Scientist: The target is Immunity protein 35: MVTIQEARSLLEQYFVSHPPAISGELYIAPEWYEDASDFLPVWGAREFLVDGREAFARWDNRVIFIDKQTGEVHEGMRNLHVKKVNAMSQVAAPVN
The starting antibody Fv, with heavy (HC) and light (LC) chains each numbered sequentially, is: VH: EVQLVESGGGLVQPGGSLRLSCAASGFDILDFAMHWVRQAPGKGLEWVAYIRTLILVTYYADSVKGRFTISADTSKNTAYLQMNSLRAEDTAVYYCARGYKDMSEESGELYETFYWGQGTLVTVSS VL: DIQMTQSPSSLSASVGDRVTITCRASQSIGKYLAWYQQKPGKAPKLLIYSASSLQSGVPSRFSGSRSGTDFTLTISSLQPEDFATYYCQQDERIPWTFGQGTKVEIK

Predicted structure:
Amino acid sequence: MVTIQEARSLLEQYFVSHPPAISGELYIAPEWYEDASDFLPVWGAREFLVDGREAFARWDNRVIFIDKQTGEVHEGMRNLHVKKVNAMSQVAAPVN
Amino acid sequence: EVQLVESGGGLVQPGGSLRLSCAASGFDILDFAMHWVRQAPGKGLEWVAYIRTLILVTYYADSVKGRFTISADTSKNTAYLQMNSLRAEDTAVYYCARGYKDMSEESGELYETFYWGQGTLVTVSS
Amino acid sequence: DIQMTQSPSSLSASVGDRVTITCRASQSIGKYLAWYQQKPGKAPKLLIYSASSLQSGVPSRFSGSRSGTDFTLTISSLQPEDFATYYCQQDERIPWTFGQGTKVEIK
């Protein structure tokens, strides 16, 4: 089973290989979502997620799931996973 | 065509709870930031909470952190404000407001933001 | 948080008067400043967004301007329906913050 800390590291590696097109400094928030199968990270520009500057908010339809068993990182579209995402619970990793 | 209708206000004792609803029509709340803003009787406007459902981000005013929770149900096109541990100073008319979809100047929808509902009154008194 | 200092807190004016209301931000907010009109018992109504852009359906006697962190709402010729309370609001960042309001009253 992949821990949220391991999932965060996998996501960081994923973004090195697949740099996201965002305005601002890439930031992965400590508070995420999860269900039995996947983590759903919250990510985007630091200028939005930390400083509240809405001009830096992502507007795209992307979601990233991280499989809890395999660690596989895969992308989907928010509007195609409405039921799944609505049923997810919040989870936080320790800040270190 | 854009409408926001708040409901769920009422009289509640200190320490009690209420859940406010903001039913949206004419747009998809998945795509827009949604805000709650309150106004105490005879006072100015105070921002309370923010949700951007598309990217799963929430923010709260310091005065309500830990007590209030904003959420959305995109299948009902409705935003919610769960208010717990209510205090007398929470007495206000609560408005929901539509915020930005996309702040790019290339988006025509920037110029049609900041719609407000009619408000719902919350009174917290013994 | 960005503080919005609005002045005056109230004013008395006659129909036909030119009215100016000012708002100062505690730090740079660019053009991310809105002006609202509010009448008793009603929700705020957006007049001006992006400092100077007139919202659809708002009369052209309303205008907004910006100089650095100082913002001005002007009503060029006050009408009977313009007696209300006016608020500025910055939307450069969360949390939204509002000026204290300016009540425009009949002289």
């Amino acid at each position: 089973m992949v821990t949220i800390q391991e999932a965060r590291s996998l996501l960081e590696q994923y973004f090195v290989s697949h740099p996201p097109a965002i305005s601002g400094e890439l930031y992965i928030a400590p508070e995420w979502y999860e269900d039995a199968s996947d983590f759903l990270p919250v990510w985007g520009a630091r200028e939005f997620l930390v400083d509240g500057r809405e001009a830096f908010a992502r507007w795209d339809n992307r979601v990233i799931f991280i499989d809890k068993q395999t660690g596989e990182v895969h992308e989907g579209m928010r509007n195609l996973h409405v039921k799944k995402v609505n049923a997810m619970s919040q989870v936080a990793a320790p800040v270190n | 065509e854009v409408q926001l209708v708040e409901s769920g206000g009422g009289l509640v004792q200190p320490g009690g709870s209420l859940r406010l609803s903001c039913a949206a029509s004419g747009f998809d709340i998945l795509d827009f930031a949604m805000h709650w803003v309150r106004q105490a009787p005879g006072k100015g406007l105070e921002w309370v909470a923010y949700i951007r459902t598309l990217i799963l981000v929430t923010y709260y005013a310091d005065s309500v952190k830990g007590r209030f929770t904003i959420s959305a149900d995109t299948s009902k096109n409705t935003a919610y404000l769960q208010m717990n541990s209510l205090r007398a100073e929470d007495t206000a008319v609560y408005y929901c407001a539509r915020g930005y979809k996309d702040m790019s100047e290339e988006s025509g929808e920037l110029y049609e933001t900041f719609y407000w509902g009619q408000g719902t009154l919350v009174t917290v008194s013994s | 948080d960005i503080q919005m200092t609005q002045s005056p807190s109230s004013l008395s004016a006659s129909v036909g008067d030119r009215v100016t209301i000012t708002c100062r931000a505690s730090q740079s907010i660019g053009k991310y400043l809105a002006w609202y009109q509010q009448k008793p018992g009603k929700a705020p109504k957006l007049l001006i967004y992006s400092a100077s852009s007139l919202q659809s359906g708002v009369p052209s006697r309303f205008s907004g301007s910006r100089s650095g962190t100082d913002f001005t709402l002007t009503i060029s010729s006050l009408q009977p329906e313009d007696f209300a309370t006016y608020y500025c609001q910055q939307d450069e960042r969360i949390p939204w913050t509002f000026g204290q309001g300016t009540k425009v009253e009949i002289k």
All structures and binding effects here are model predictions, not experimental findings.

What happens in the first step, HC L54N + HC V57A + LC E92D?

Colleague: HC L54 rests against target W59 and R78, HC V57 against target F48 and L49, and LC E92 forms a salt bridge with target R53. The variant comes out behind in the prediction, so the start remains the running best. HC N54 and LC D92 find backbone hydrogen bonds, while HC A57 keeps only target F48. The new bonds probably cannot repay the lost packing and salt bridge.

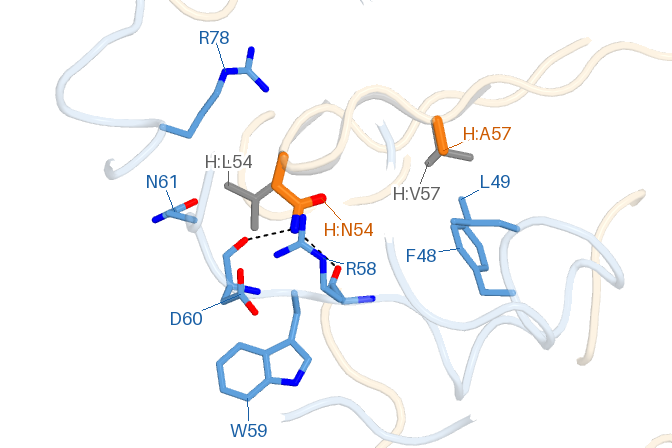
HC L54N + HC V57A near target F48, L49, W59 and R78, with old side chains gray, new ones orange and target residues blue. The close-ups each come from a single predicted structure, whose polar contacts are dashed; only those that persist from model to model count as bonds in the text.

Scientist: What about HC Y100F + HC K101Y + LC R93W?

Colleague: HC Y100 grazes target E54, HC K101 grazes target W59, and LC R93 lies against the like-charged target R53. The calculation strongly disfavors the set. HC F100 meets target E54 and LC W93 meets target D51 and R53, but HC L54 loses target W59. Aromatic rings may be poor partners for these charged residues.

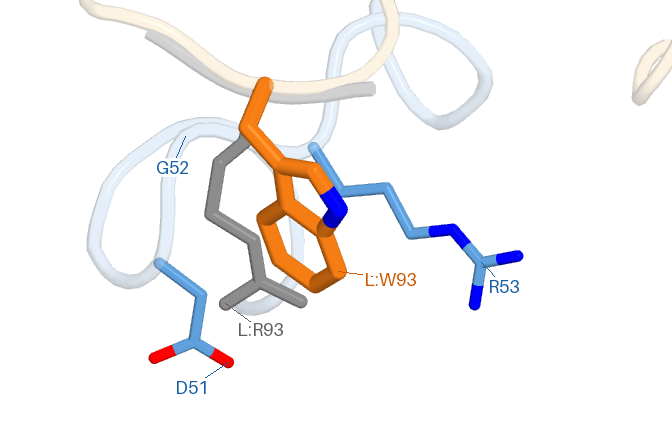
LC R93W beside target D51, G52 and R53.

Scientist: HC R52 has a salt bridge to target E54, which HC Y100 only brushes. What does HC R52N + HC Y100R do?

Colleague: It is predicted to be beneficial and becomes the running best. HC R100 takes over the salt bridge, and HC N52 settles against target W59. The acid may be better served from CDR-H3, leaving a smaller residue to fit beside the tryptophan.

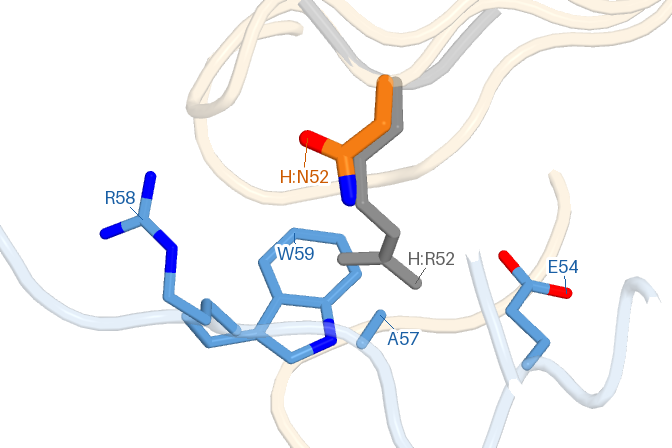
HC R52N near target E54 and W59.

Scientist: And HC L56T + HC D102G on that design?

Colleague: HC L56 nestles among target Y33, L40 and V85, and HC D102 leans on target W59. The pair is expected to hurt badly. HC T56 retains only target Y33, adding a backbone hydrogen bond, and HC G102 hardly reaches the tryptophan. Threonine seems too short and polar for the leucine's hydrophobic patch.

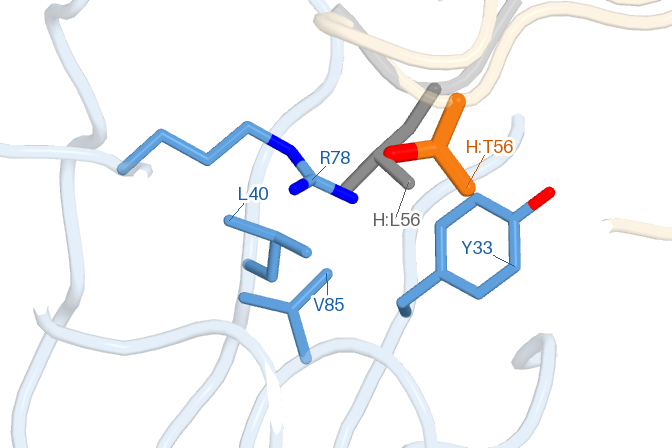
HC L56T with target Y33, L40 and V85.

Scientist: How does HC I55V + HC D102Y fare?

Colleague: HC I55 contacts target F48 and R58, while HC D102 sits against target W59. This comes out behind in the prediction. HC Y102 keeps its partner, but HC V55 loses target F48, and HC N52 shifts from target W59 to F48. Shortening the isoleucine may loosen the fit, although the tyrosine could also be responsible.

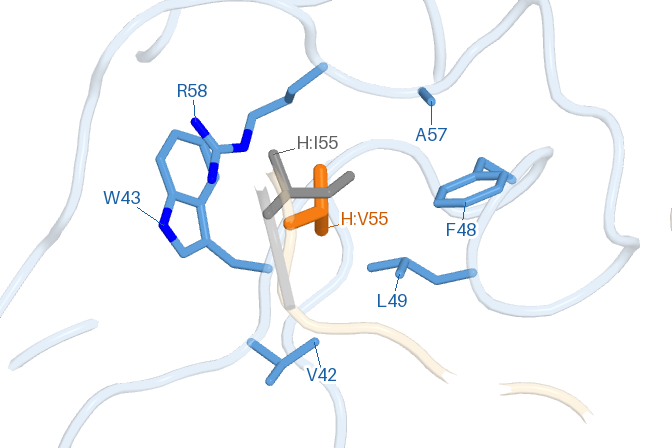
HC I55V near target F48 and R58.

Scientist: Next is HC L30Y + HC R100Y, where HC L30 touches target N79 and HC R100 pairs with target E54. What follows?

Colleague: The step is predicted to destabilize the complex greatly. HC Y30 lies against target R78 and hydrogen-bonds to the target's N79 backbone. HC Y100 still touches target E54 but has no charge to offer, so the missing salt bridge is a plausible cost.

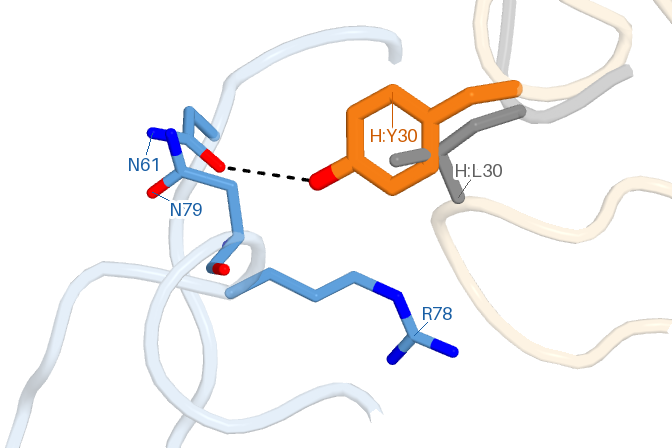
HC L30Y beside target R78 and N79.

Scientist: What about HC Y59P + LC R93T?

Colleague: HC Y59 lies against target F48 and hydrogen-bonds to the backbone of target F48 and L49; LC R93 adjoins target R53. The calculation heavily disfavors this pair. LC T93 touches target G52, while HC P59 makes no lasting contact. Proline likely leaves that surface uncovered and may distort its own strand.

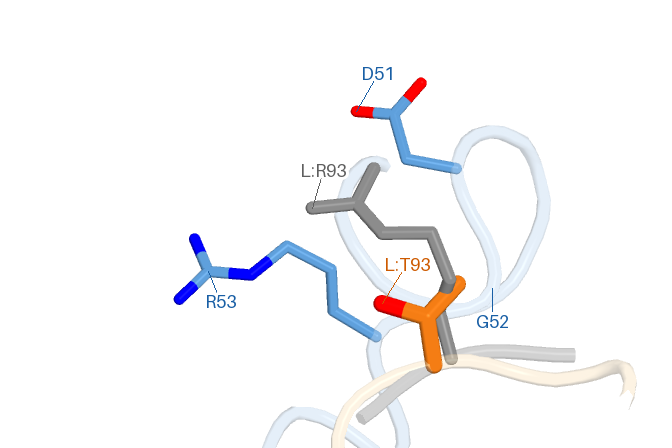
LC R93T near target D51, G52 and R53.

Scientist: How about HC I55L + HC K101G + LC E92Y?

Colleague: HC I55 contacts target F48 and R58, HC K101 skims target W59, and LC E92 is salt-bridged to target R53. The trio is expected to help and becomes the running best. HC L55 keeps the same partners, and HC G101 stays peripheral. LC Y92 both lies along target R53 and hydrogen-bonds to it, while LC R93 no longer crowds that like charge. These changes could explain the gain, but no mutation is isolated.

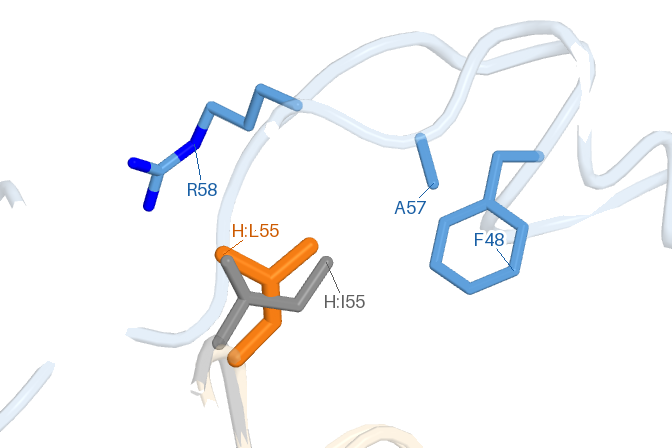
HC I55L with target F48, A57 and R58.

Scientist: HC A33 just reaches target E54 and W59, and HC L56 sits among target Y33, L40 and V85. What of HC A33L + HC L56Y?

Colleague: It is predicted to be strongly deleterious. The antibody cannot be placed reliably, so there are no new contacts to interpret. Both side chains grow, making crowding possible, but that is a guess.

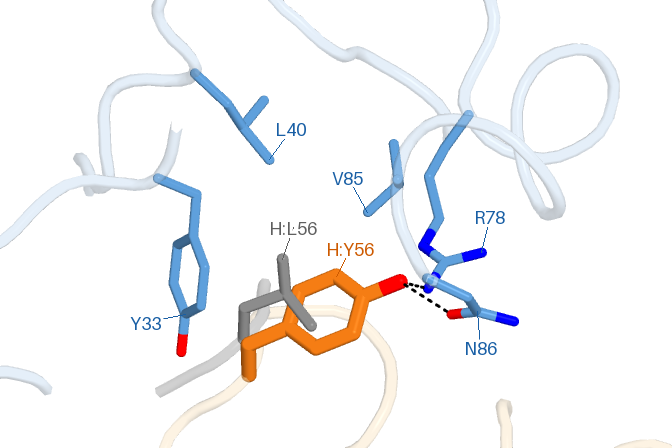
HC L56Y near target Y33, L40 and V85.

Scientist: What happens with the reversions HC N52R + HC G101K + LC Y92E?

Colleague: HC N52 touches target F48 and W59, HC G101 is marginal to target W59, and LC Y92 holds target R53. The variant falls far behind in the prediction. HC R52 and LC E92 regain their salt bridges, but LC R93 again approaches the like-charged target R53, and HC L54 loses target W59. Added charge pairs apparently do not replace the lost fit.

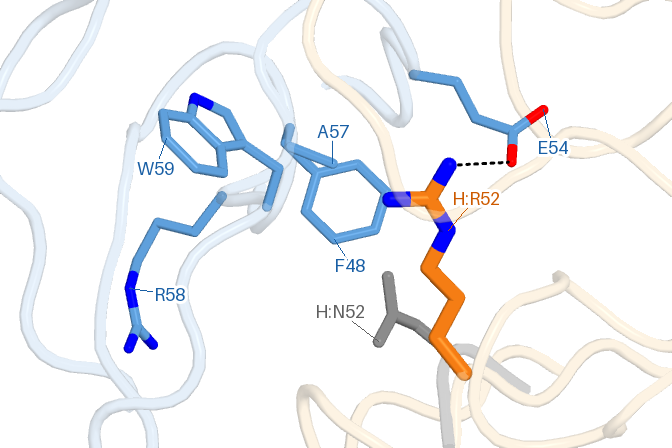
HC N52R among target F48, E54 and W59.

Scientist: And HC F32N + HC N52R + HC L55W?

Colleague: HC F32 brushes target W59, HC N52 contacts target F48 and W59, and HC L55 contacts target F48 and R58. This is expected to hurt considerably. HC N32 has no stable partner, HC R52 keeps only target F48, and HC W55 leaves that phenylalanine for target R58, W59 and D60. The larger side chains may push CDR-H2 out of place.

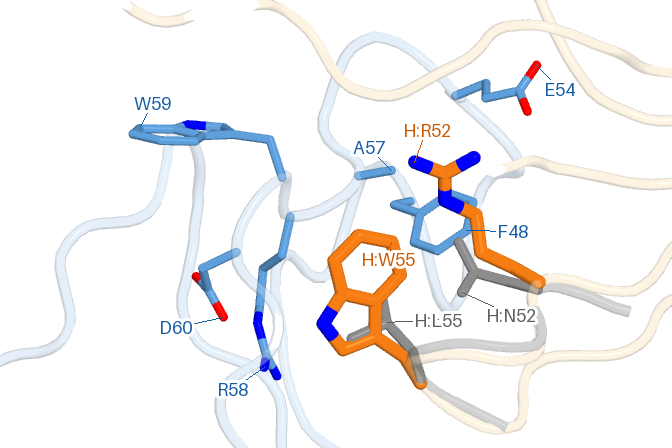
HC L55W + HC N52R near target F48, R58, W59 and D60.

Scientist: What does HC N52L + HC G101V give?

Colleague: HC N52 sits against target F48 and W59, with HC G101 at the fringe of the latter. The calculation disfavors the pair by a wide margin. Both replacements keep those partners, so their own contacts do not explain it. HC M103 loses target E54 and A55, hinting at a disturbed CDR-H3.

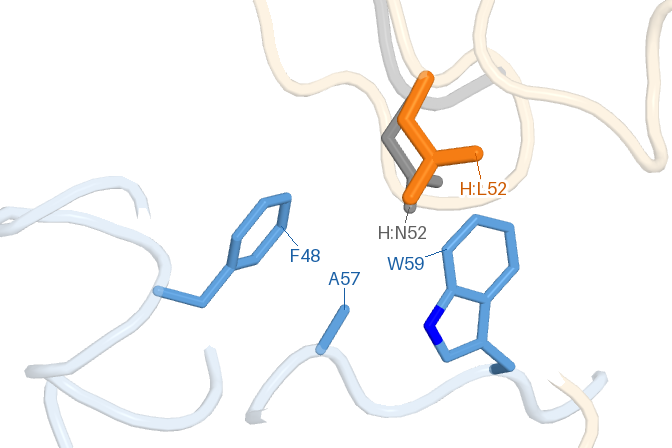
HC N52L with target F48, A57 and W59.

Scientist: How does HC T53S + HC D102S + HC G108E compare?

Colleague: HC T53 hydrogen-bonds through backbone to target R78, HC D102 touches target W59, and HC G108 has no regular partner. The step is predicted to be neutral, and the running best stands. HC S53 preserves the bond, HC S102 only skims the tryptophan, and HC E108 remains unengaged. None of the original side chains appears essential.

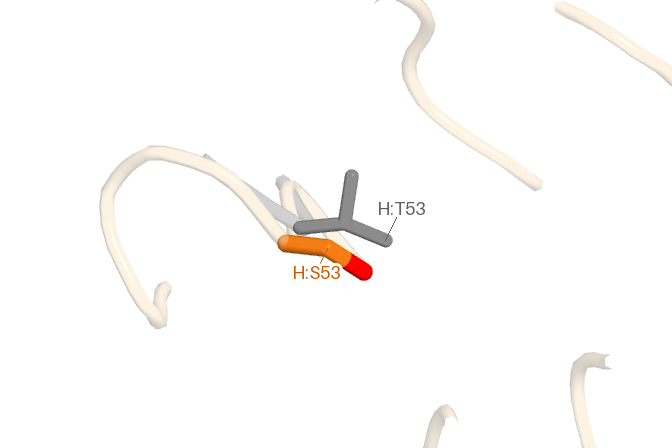
HC T53S, with no target residue close enough to be drawn.

Scientist: What about HC N52E + HC L56N?

Colleague: HC N52 adjoins target F48 and W59, and HC L56 covers target Y33, L40 and V85. The pair is predicted to destabilize the complex severely, and no dependable binding arrangement emerges. An acid near target E54 and an amide on a hydrophobic patch are both plausible liabilities.

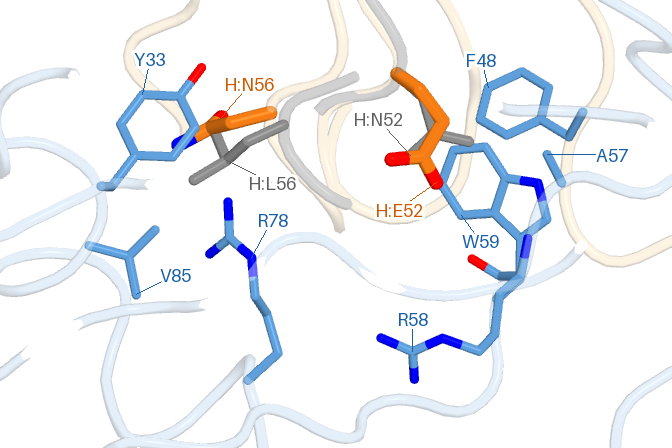
HC L56N + HC N52E near target Y33, F48, W59 and V85.

Scientist: HC L55 rests on target F48 and R58, and HC D102 on target W59. What comes of HC L55D + HC D102W?

Colleague: It comes out far behind in the prediction. HC D55 only grazes target V42, F48 and R58, forming no salt bridge despite the nearby arginine. HC W102 stays on target W59, but HC M103 loses its contacts. Both the missing hydrophobic side chain and the added bulk could matter.

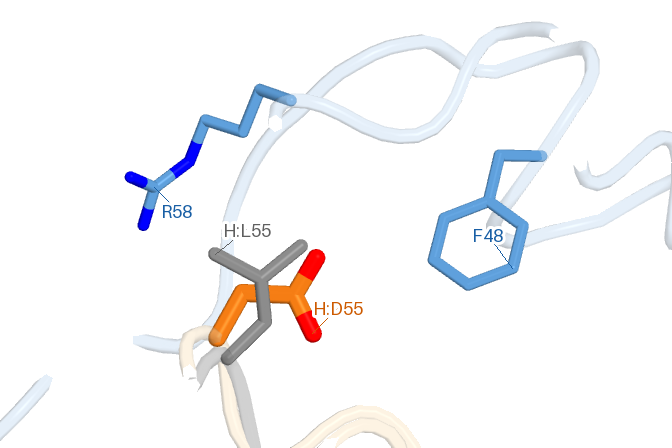
HC L55D beside target F48 and R58.

Scientist: And HC Y59M + HC D102L + LC R93K?

Colleague: HC Y59 hydrogen-bonds to the backbone of target F48, L49 and G52, HC D102 touches target W59, and LC R93 skirts target D51, G52 and R53. The predicted effect is neutral, so nothing is carried forward. HC M59 lies against target F48 and G52, HC L102 against target W59, and LC K93 against target R53. Methionine's packing may substitute for tyrosine's hydrogen bonds.

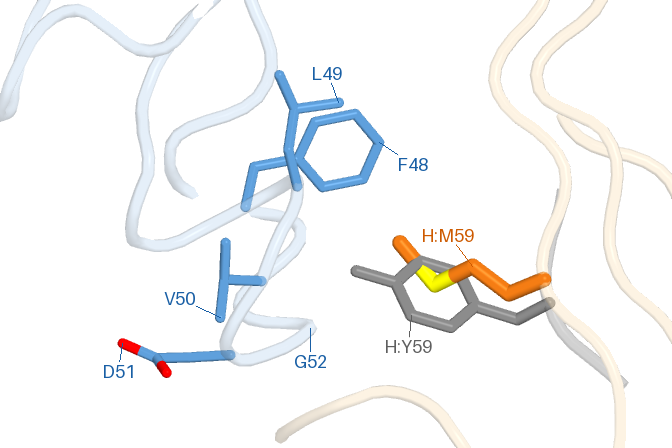
HC Y59M along target F48, L49 and G52.

Scientist: What does the calculation make of HC L30Y + HC Y59S?

Colleague: HC L30 contacts target R78 and N79, while HC Y59 bonds to the backbone of target F48, L49 and G52. The pair is strongly disfavored. HC Y30 keeps only target R78, HC S59 disengages, and HC V57 loses target L49. Serine, like proline, is probably too short here, though HC L30Y also appeared in an earlier disfavored step.

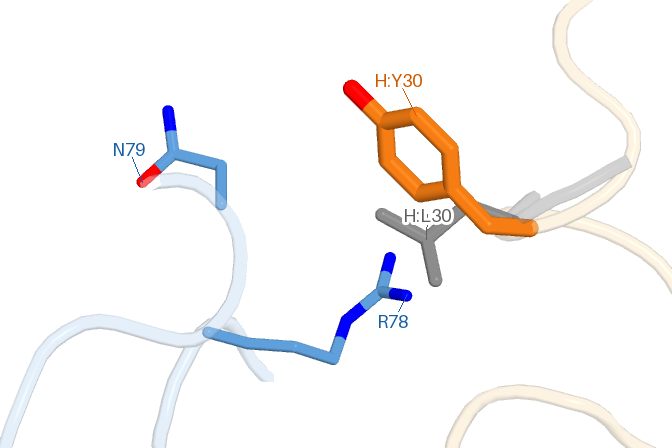
HC L30Y next to target R78 and N79.

Scientist: What about HC T53A + LC I94F?

Colleague: HC T53 has its backbone hydrogen bond to target R78; LC I94 shares one with target G52 and touches target E54. The pair is predicted to stabilize the complex and becomes the running best. Both bonds survive, as they need no particular side chain. LC F94 now lies against target G52 as well as E54, and LC Y32 reaches target A55. Fuller coverage may explain the gain, although alanine could contribute.

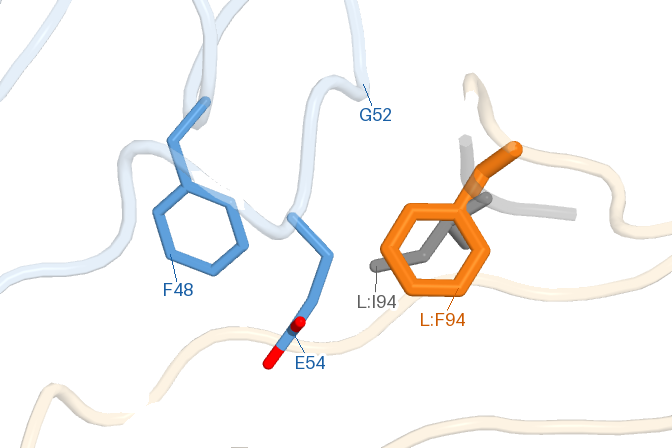
LC I94F with target F48, G52 and E54.

Scientist: Which design is best overall?

Colleague: That one, which comes out far ahead of the start in the prediction, with a confidently modelled interface. It carries HC R52N + HC T53A + HC I55L + HC Y100R + HC K101G + LC E92Y + LC I94F: VH: EVQLVESGGGLVQPGGSLRLSCAASGFDILDFAMHWVRQAPGKGLEWVAYINALLLVTYYADSVKGRFTISADTSKNTAYLQMNSLRAEDTAVYYCARGRGDMSEESGELYETFYWGQGTLVTVSS VL: DIQMTQSPSSLSASVGDRVTITCRASQSIGKYLAWYQQKPGKAPKLLIYSASSLQSGVPSRFSGSRSGTDFTLTISSLQPEDFATYYCQQDYRFPWTFGQGTKVEIK

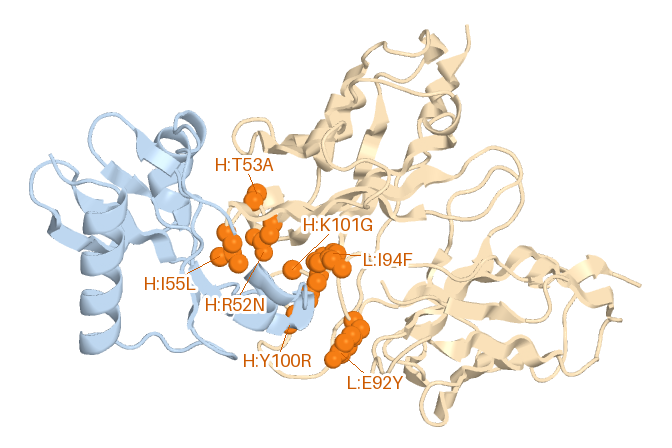
The whole final complex, with the target pale blue, the binder pale orange and side chains that differ from the start as orange spheres.

Scientist: So what does this target want from a binder?

Colleague: The predictions favor a CDR-H2 rich in medium-sized hydrophobic side chains: HC L54 on target W59 and R78, HC L55 on target F48 and R58, HC L56 on target Y33, L40 and V85, and HC V57 on target F48 and L49. HC position 59 seems to need reach, from tyrosine or methionine. Target E54 is best met by HC R100 and a hydrogen bond from HC Y50, with a compact asparagine at HC position 52. Aromatic LC Y92 and LC F94 suit the target's stretch from G52 to E54.

HC position 53 accepts small residues, and HC position 102 tolerates serine or leucine. The calculation disfavors variants that replace HC L56 or HC N52, put a shorter or much bulkier residue at HC position 55, leave HC position 59 out of contact, or place aromatics at HC positions 30, 100 or 102. Because the mutations come in groups, these preferences are inferences, best supported where a pattern repeats.